The starting design is a 66-residue minibinder that lays two helices across strands of its target, a TNase-like domain-containing protein from Comamonadaceae.

Target: MCTVTRVSDGDSLRALCPGLGGVTRIRLRGIDAPELRQRYGQQARQAVLALCQKQAIRIPARPARDRYQRVLADVHCGGVDVSLRLVQSGLAWVYRPTAAEYPRLVQAERRAQRARLGLWGDAHPVAPWTWRRQHANR

Starting design: SEEEIERRYDELLDEYDRRVTEVFQEALKENPGLSEEGIQRLMTKLVKEFEVLFKRAVKEMMEALQ

Predicted structure:
């Protein structure tokens, strides 16, 4: 059991997790949200904040971690699957390397694209991984 | 500079994350019979209290840099 202490951006948060030694950095698995300085980045962050700030979340006792020691997790806030909610709203992309594990996210992304929701309303949406490459040396 | 502000903000955030963890762990030791609901209420209380303190510390940091 953890309590969300801060939402950093649309796919990153911090939570107080007694079982993991204290405040823990968590990355939402399955999605890639726009960077804060990227178009829709603040909107994605605000959506996660509205769902998750000060909410209880459950993290496995031995969670997967990335090379930066962030916990990789599927997070529910107030009963809401956060990754799914963001993709459904056009506020995050499905993360390509794990897409096969998340058929519901893939389907939600396709629906949001067809409905031109959120970031899909732009004529030329820029993926976060492309945006990061374009801004890597600034 | 903006880089100095970001660095100091990150340092404050890490410091306050450590402090809330320490206070929480001490409170658990002092109250070993807490239910899951009691632990959750304690966590929520501490997170709220430290959010206020952190926001004040950020404000003071910004005033000192201006």
């Amino acid at each position: 059991m953890c309590t969300v202490t801060r939402v950093s951006d649309g796919d990153s948060l911090r939570a107080l997790c007694p079982g993991l030694g204290g405040v823990t950095r968590i990355r939402l698995r399955g999605i890639d949200a726009p960077e804060l300085r990227q178009r829709y980045g603040q909107q994605a962050r605000q959506a996660v904040l509205a769902l998750c700030q000060k909410q209880a979340i459950r993290i496995p006792a031995r969670p997967a971690r990335d090379r930066y020691q962030r916990v990789l997790a599927d997070v529910h806030c107030g009963g809401v699957d956060v990754s799914l909610r963001l993709v459904q709203s056009g506020l995050a992309w499905v993360y390509r390397p794990t897409a096969a594990e998340y058929p519901r996210l893939v389907q939600a992304e396709r629906r949001a694209q067809r409905a031109r929701l959120g970031l899909w309303g732009d004529a030329h949406p820029v993926a976060p991984w492309t945006w990061r490459r374009q801004h890597a040396n600034r | 500079s903006e880089e100095e502000i970001e660095r100091r903000y990150d340092e404050l955030l890490d410091e306050y994350d450590r402090r809330v963890t320490e206070v929480f762990q001490e409170a658990l030791k002092e109250n070993p019979g807490l239910s899951e609901e009691g632990i959750q209420r304690l966590m929520t209380k501490l997170v709220k209290e430290f959010e206020v303190l952190f926001k004040r510390a950020v404000k003071e940091m910004m005033e000192a840099l201006q």

The first helix runs past the target's R6, R14 and V23, the second passes T3, T5 and K54, and both reach L16 and P18. Nothing here is measured in the laboratory: structures are predicted, and each effect is judged from the computed interface. Every mutant is made from, and compared with, the best design so far, called the template.

The first mutant has Y to E at position 9, L to D at position 13 and E to D at position 51. Y9 hydrogen-bonds to the target's R6, L13 rests against its R6 and R14, and E51 forms a salt bridge with its K54. Predicted affinity is essentially unchanged, and the template stays. E9 makes no lasting contact, but D13 and D17 pair with R6, perhaps compensating, while D51 still pairs with K54.

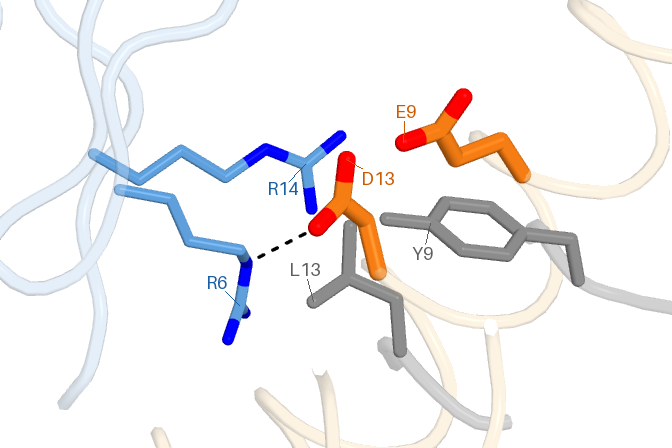
L to D at position 13 and Y to E at position 9 near R6 and R14, with old side chains gray, new ones orange and target residues blue. Here and below, any dashes link polar atoms that lie close in one sampled model; the text goes by what most predictions agree on, which may be fewer bonds.

L to K at position 53 replaces a second-helix residue with no persistent target contact. The mutant scores level with the template and is set aside. Lysine does not engage the target either.

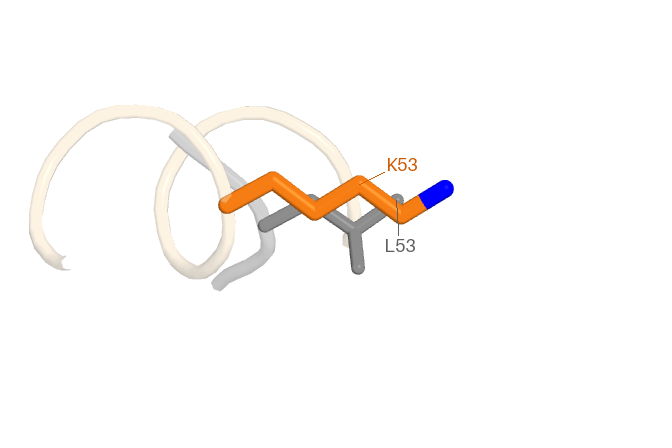
L to K at position 53, with no target residue close enough to draw.

V to D at position 47 alters a side chain nestled against the target's T3, T5 and L16. Predicted affinity decreases sharply. The model cannot place the binder reliably, probably because burying a carboxylate here strips away its water without offering a countercharge.

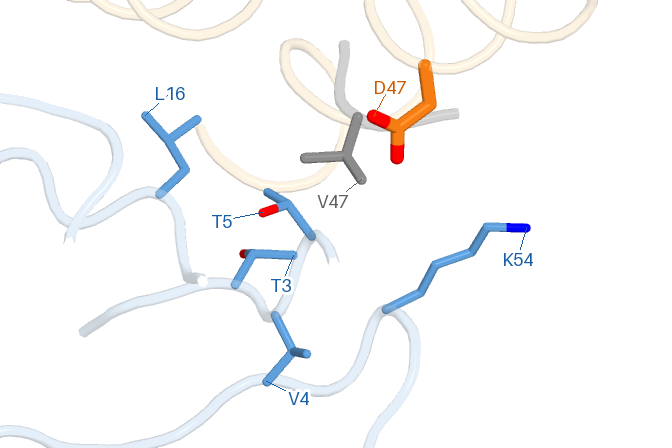
V to D at position 47, overlaid on the template's pose, with target T3, V4, T5, L16 and K54.

F to W at position 24 comes with Q to A at position 40. F24 covers the target's L16 and P18, and Q40 hydrogen-bonds to its T3. The pair scores below the template, with an uncertain placement. Either the larger ring or the missing hydrogen bond could be responsible.

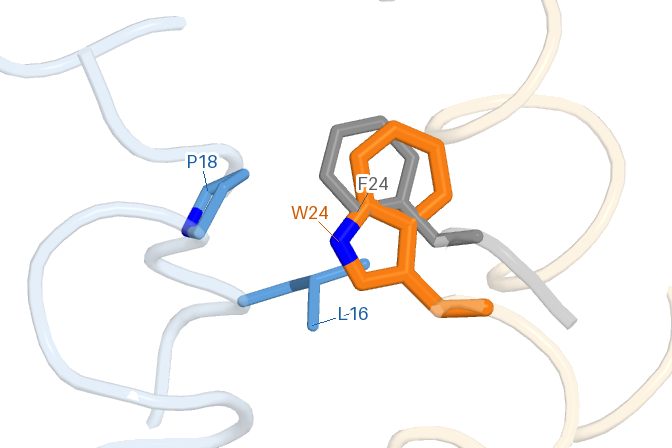
F to W at position 24 beside target L16 and P18.

Q to R at position 25 changes a first-helix residue that only grazes the target's G21. Predicted affinity increases, and this mutant becomes the template. R25 hydrogen-bonds to the G21 backbone, which its longer side chain presumably reaches more easily.

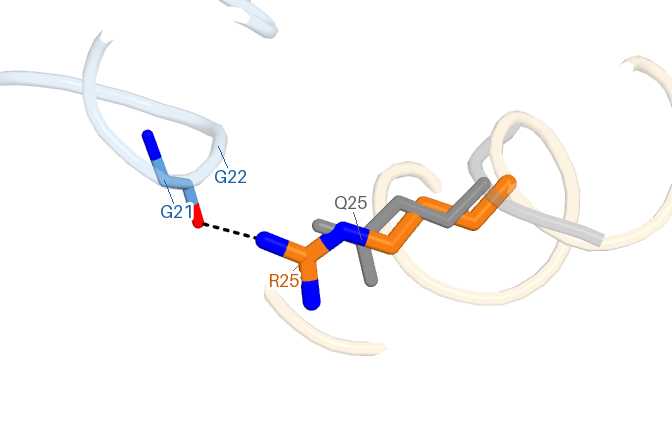
Q to R at position 25 beside target G21 and G22.

Next come Y to F at position 9, D to Q at position 17 and F to Y at position 54. Y9 bonds to the target's R6, which F54 brushes, while D17 pairs with its R14 and leans on V23. The mutant scores far below the template and has no dependable pose. Removing both a hydroxyl and a negative charge may leave the arginines short of partners, although no change is isolated.

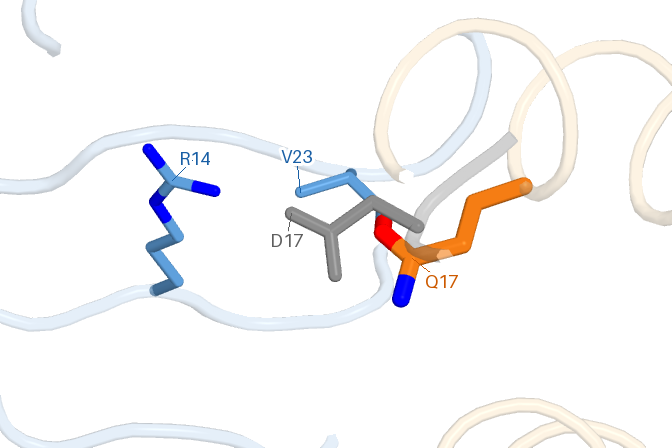
D to Q at position 17 beside target R14 and V23.

Another mutant combines D to E at position 17, Q to F at position 40 and M to W at position 43. These replace the partners of the target's R14, of T3, and of L16 and P18, respectively. Predicted affinity decreases greatly, and the docking becomes uncertain. The charge survives, so the extra length at 17 or aromatic bulk on the second helix may be at fault.

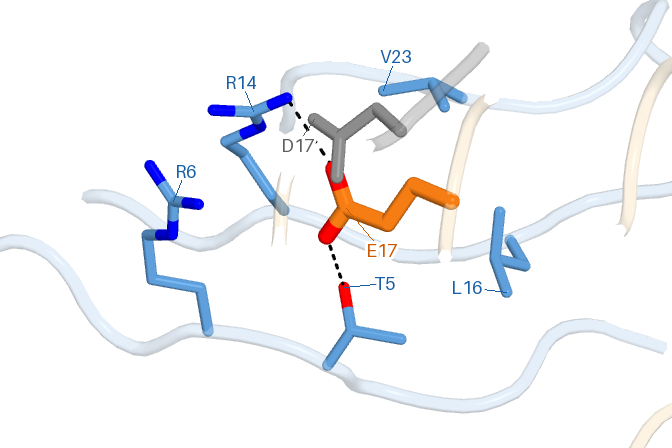
D to E at position 17 among target T5, R6, R14, L16 and V23.

R to Q at position 25, Q to E at position 40 and M to K at position 43 affect the hydrogen bonds to the target's G21 and T3 and the cover over L16 and P18. This combination scores well below the template, without a reliable pose. Besides undoing the earlier gain, it brings charge to a nonpolar patch, a plausible further cost.

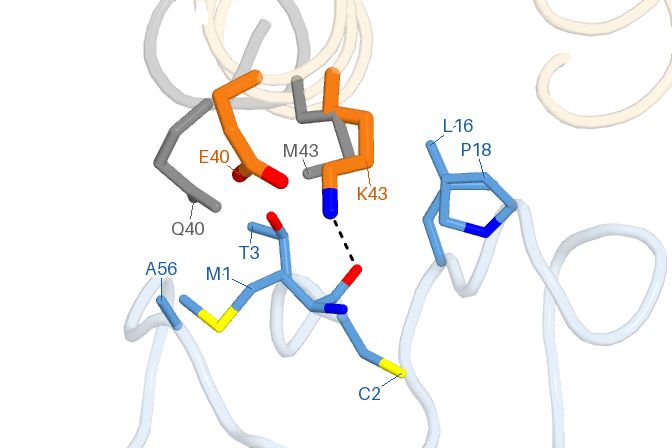
M to K at position 43 and Q to E at position 40 near target M1, C2, T3, L16, P18 and A56.

E to D at position 6 shortens an acid that forms a salt bridge with R37 in a target loop. Predicted affinity decreases, so the template stands. The bridge persists, and the contacts do not explain the loss.

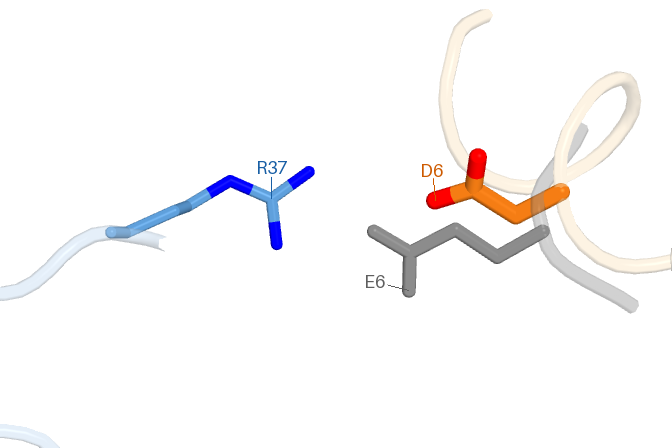
E to D at position 6 beside target R37.

E to D at position 6 returns alongside Y to E at position 9 and V to L at position 20. The old residues pair with the target's R37, bond to R6 and skim V23, respectively. The mutant scores above the template, and all three changes carry forward. D6 now only brushes R37, E9 forms a salt bridge with R6, and L20 settles against L16 and V23. Since D6 alone is unfavorable, the gain probably involves the new bridge, the fuller nonpolar contact or both.

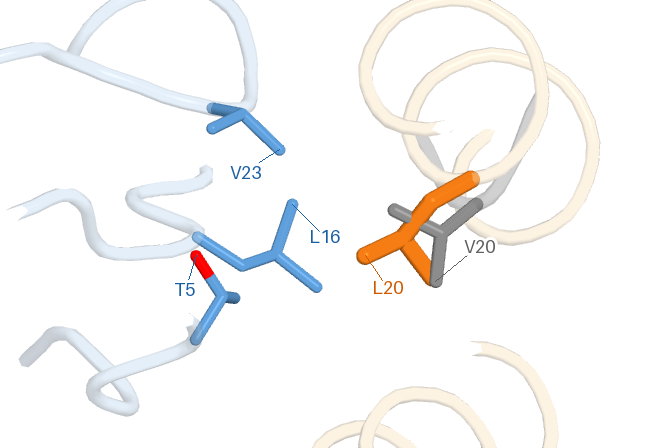
V to L at position 20 near target T5, L16 and V23.

V to I at position 47 accompanies K to N at position 48. In this template V47 touches the target's T3 and T5, and K48 lies against its K54. Predicted affinity increases, making this the new template. I47 also reaches L16, and N48 hydrogen-bonds to K54; elsewhere, E2 gains a backbone hydrogen bond with R37, and R25 lies closer against G21. Better filling and relief of lysine repulsion may both contribute.

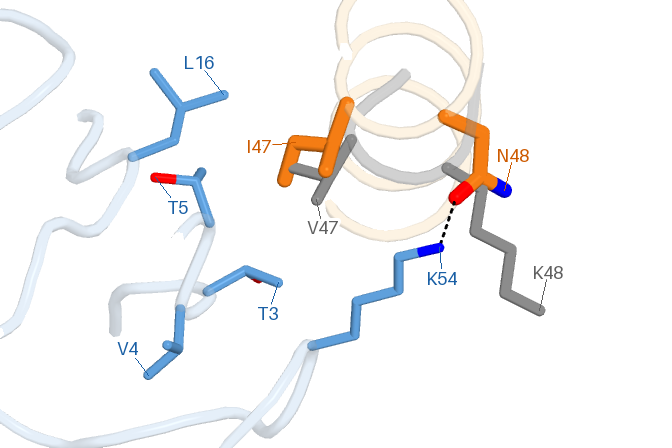
V to I at position 47 and K to N at position 48 near target T3, V4, T5, L16 and K54.

I to L at position 47 and N to L at position 48 revisit those contacts with the target's T3, T5, L16 and K54. The mutant scores far below the template. L47 misses L16, and L48 cannot hydrogen-bond to K54, suggesting that branching at 47, polarity at 48 or both matter.

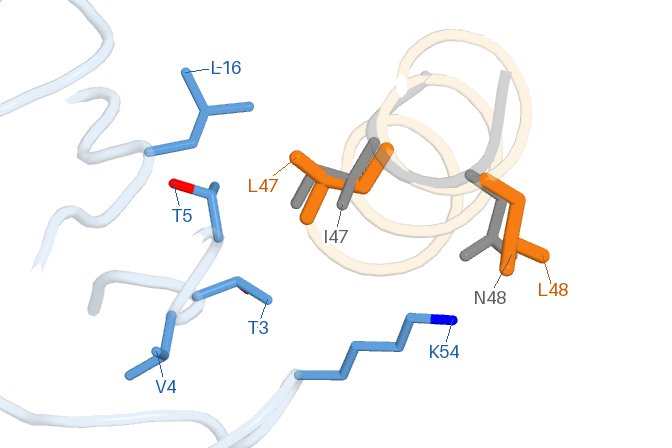
I to L at position 47 and N to L at position 48 near target T3, V4, T5, L16 and K54.

K to R at position 45 exchanges a residue that has no regular partner on the target. Predicted affinity holds steady, and the change is not kept. Arginine likewise finds no partner.

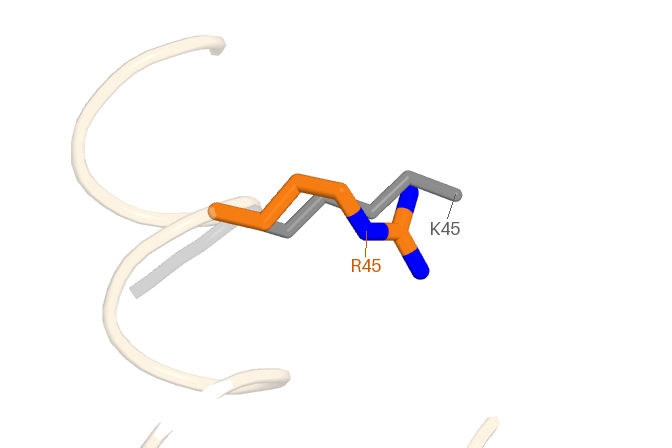
K to R at position 45, with no target residue within drawing range.

L to T at position 13 shrinks the side chain lying against the target's R6 and R14. The mutant scores on a par with the template, which is retained. Threonine touches both arginines, so a large nonpolar group seems unnecessary here.

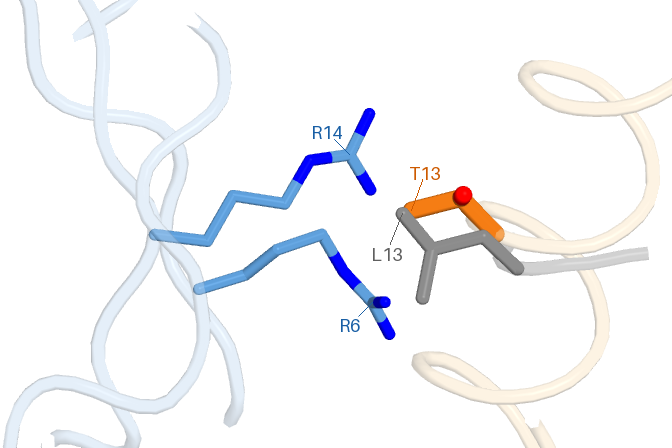
L to T at position 13 beside target R6 and R14.

D to A at position 17 removes the carboxylate from a residue that pairs with the target's R14 and touches V23. Predicted affinity decreases steeply. Alanine still meets V23, so this single change points to the lost salt bridge.

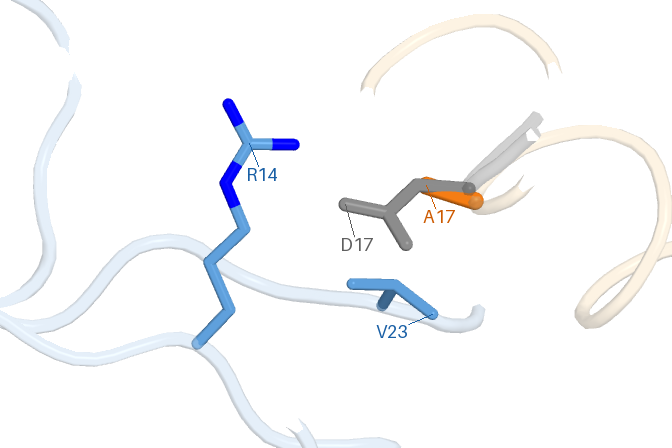
D to A at position 17 beside target R14 and V23.

F to I at position 24 and E to V at position 51 replace the ring over the target's L16 and P18 and the acid paired with K54. The mutant scores far below the template. The binder adopts another pose, with I24 off the target and V51 against P97, perhaps because two anchors are disturbed together.

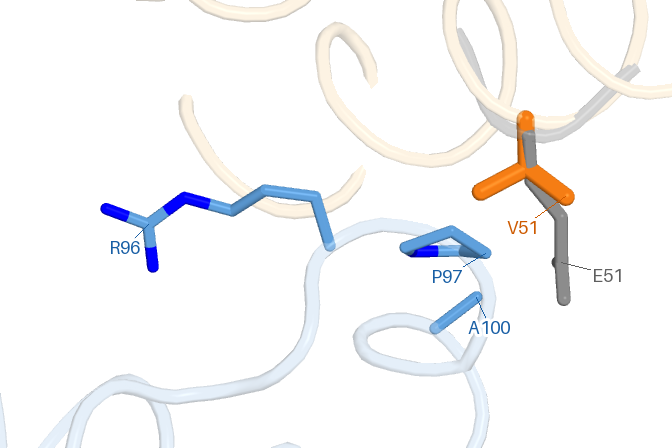
E to V at position 51, with the template overlaid on the mutant's pose, near target R96, P97 and A100.

D to G at position 14, F to I at position 24 and Q to M at position 40 alter contacts with the target's R14, with L16 and P18, and with T3. Predicted affinity decreases markedly. G14 loses the salt bridge, I24 keeps only L16, M40 merely skims M1 and A56, and R25 lies less closely against G21. Any of these could contribute, as could glycine's tendency to destabilize helices.

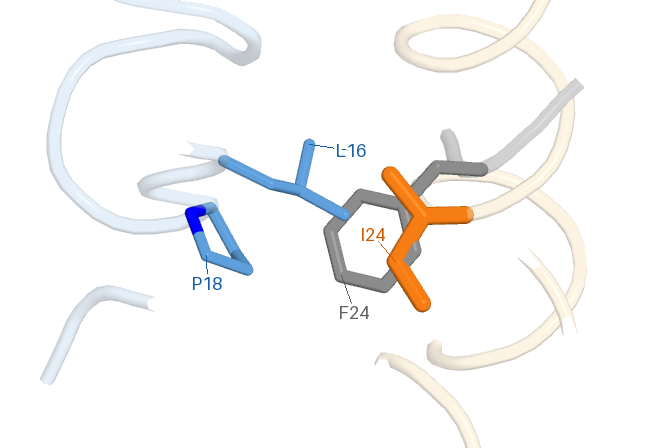
F to I at position 24 beside target L16 and P18.

F to L at position 24 and E to D at position 51 again concern the partners of the target's L16, P18 and K54. The mutant scores about even with the template and is not adopted. L24 covers both L16 and P18, whereas D51 hardly reaches K54 and R25 lets go of G21. Added contacts, from L20 to L16 and I47 to K54, may offset those losses.

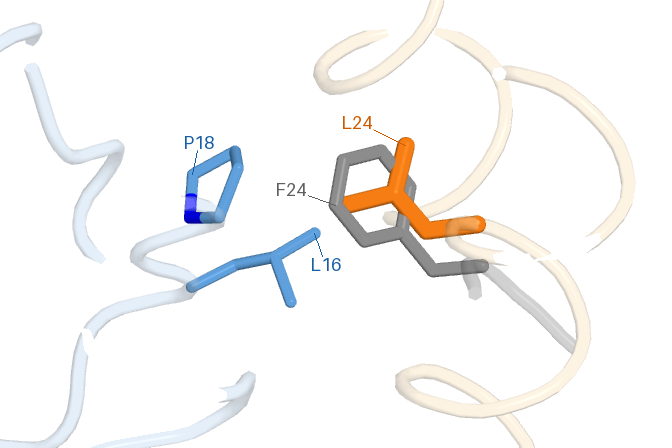
F to L at position 24 beside target L16 and P18.

The best design overall carries D6, E9, L20, R25, I47 and N48. It scores far above the start, and its predicted interface is confident. In this model D6 pairs with the target's R37, while E9 no longer appears among the main contacts.

Final design: SEEEIDRREDELLDEYDRRLTEVFREALKENPGLSEEGIQRLMTKLINEFEVLFKRAVKEMMEALQ

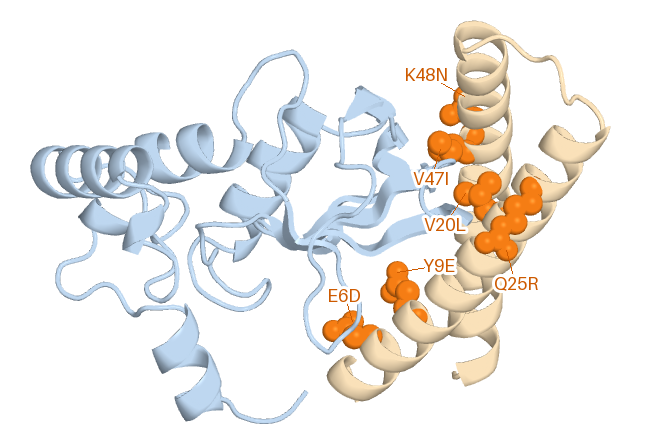
The final complex, with the target pale blue, the binder pale orange and side chains that differ from the start as orange spheres.

The predictions favor a nonpolar center bordered by acidic and hydrogen-bonding side chains. Binder L20, F24, M43 and I47 cover the target's V23, L16, P18, T3 and T5, with isoleucine or valine suiting position 47 and phenylalanine or leucine position 24. The clearest polar requirement is aspartate at 17 facing the target's R14, supported by D14. Around the rim, the favored design offers R25 to the G21 backbone, T21 to the V23 backbone, Q40 to T3, and N48 and E51 to K54. Positions 13, 45 and 53 tolerate the substitutions tried. The predictions argue against an acid at 47 and against removing the charge at 17. Less certainly, because these changes come only in combinations, they also disfavor tryptophan or isoleucine at 24, bulk or charge at 40 and 43, and leucines at 47 and 48.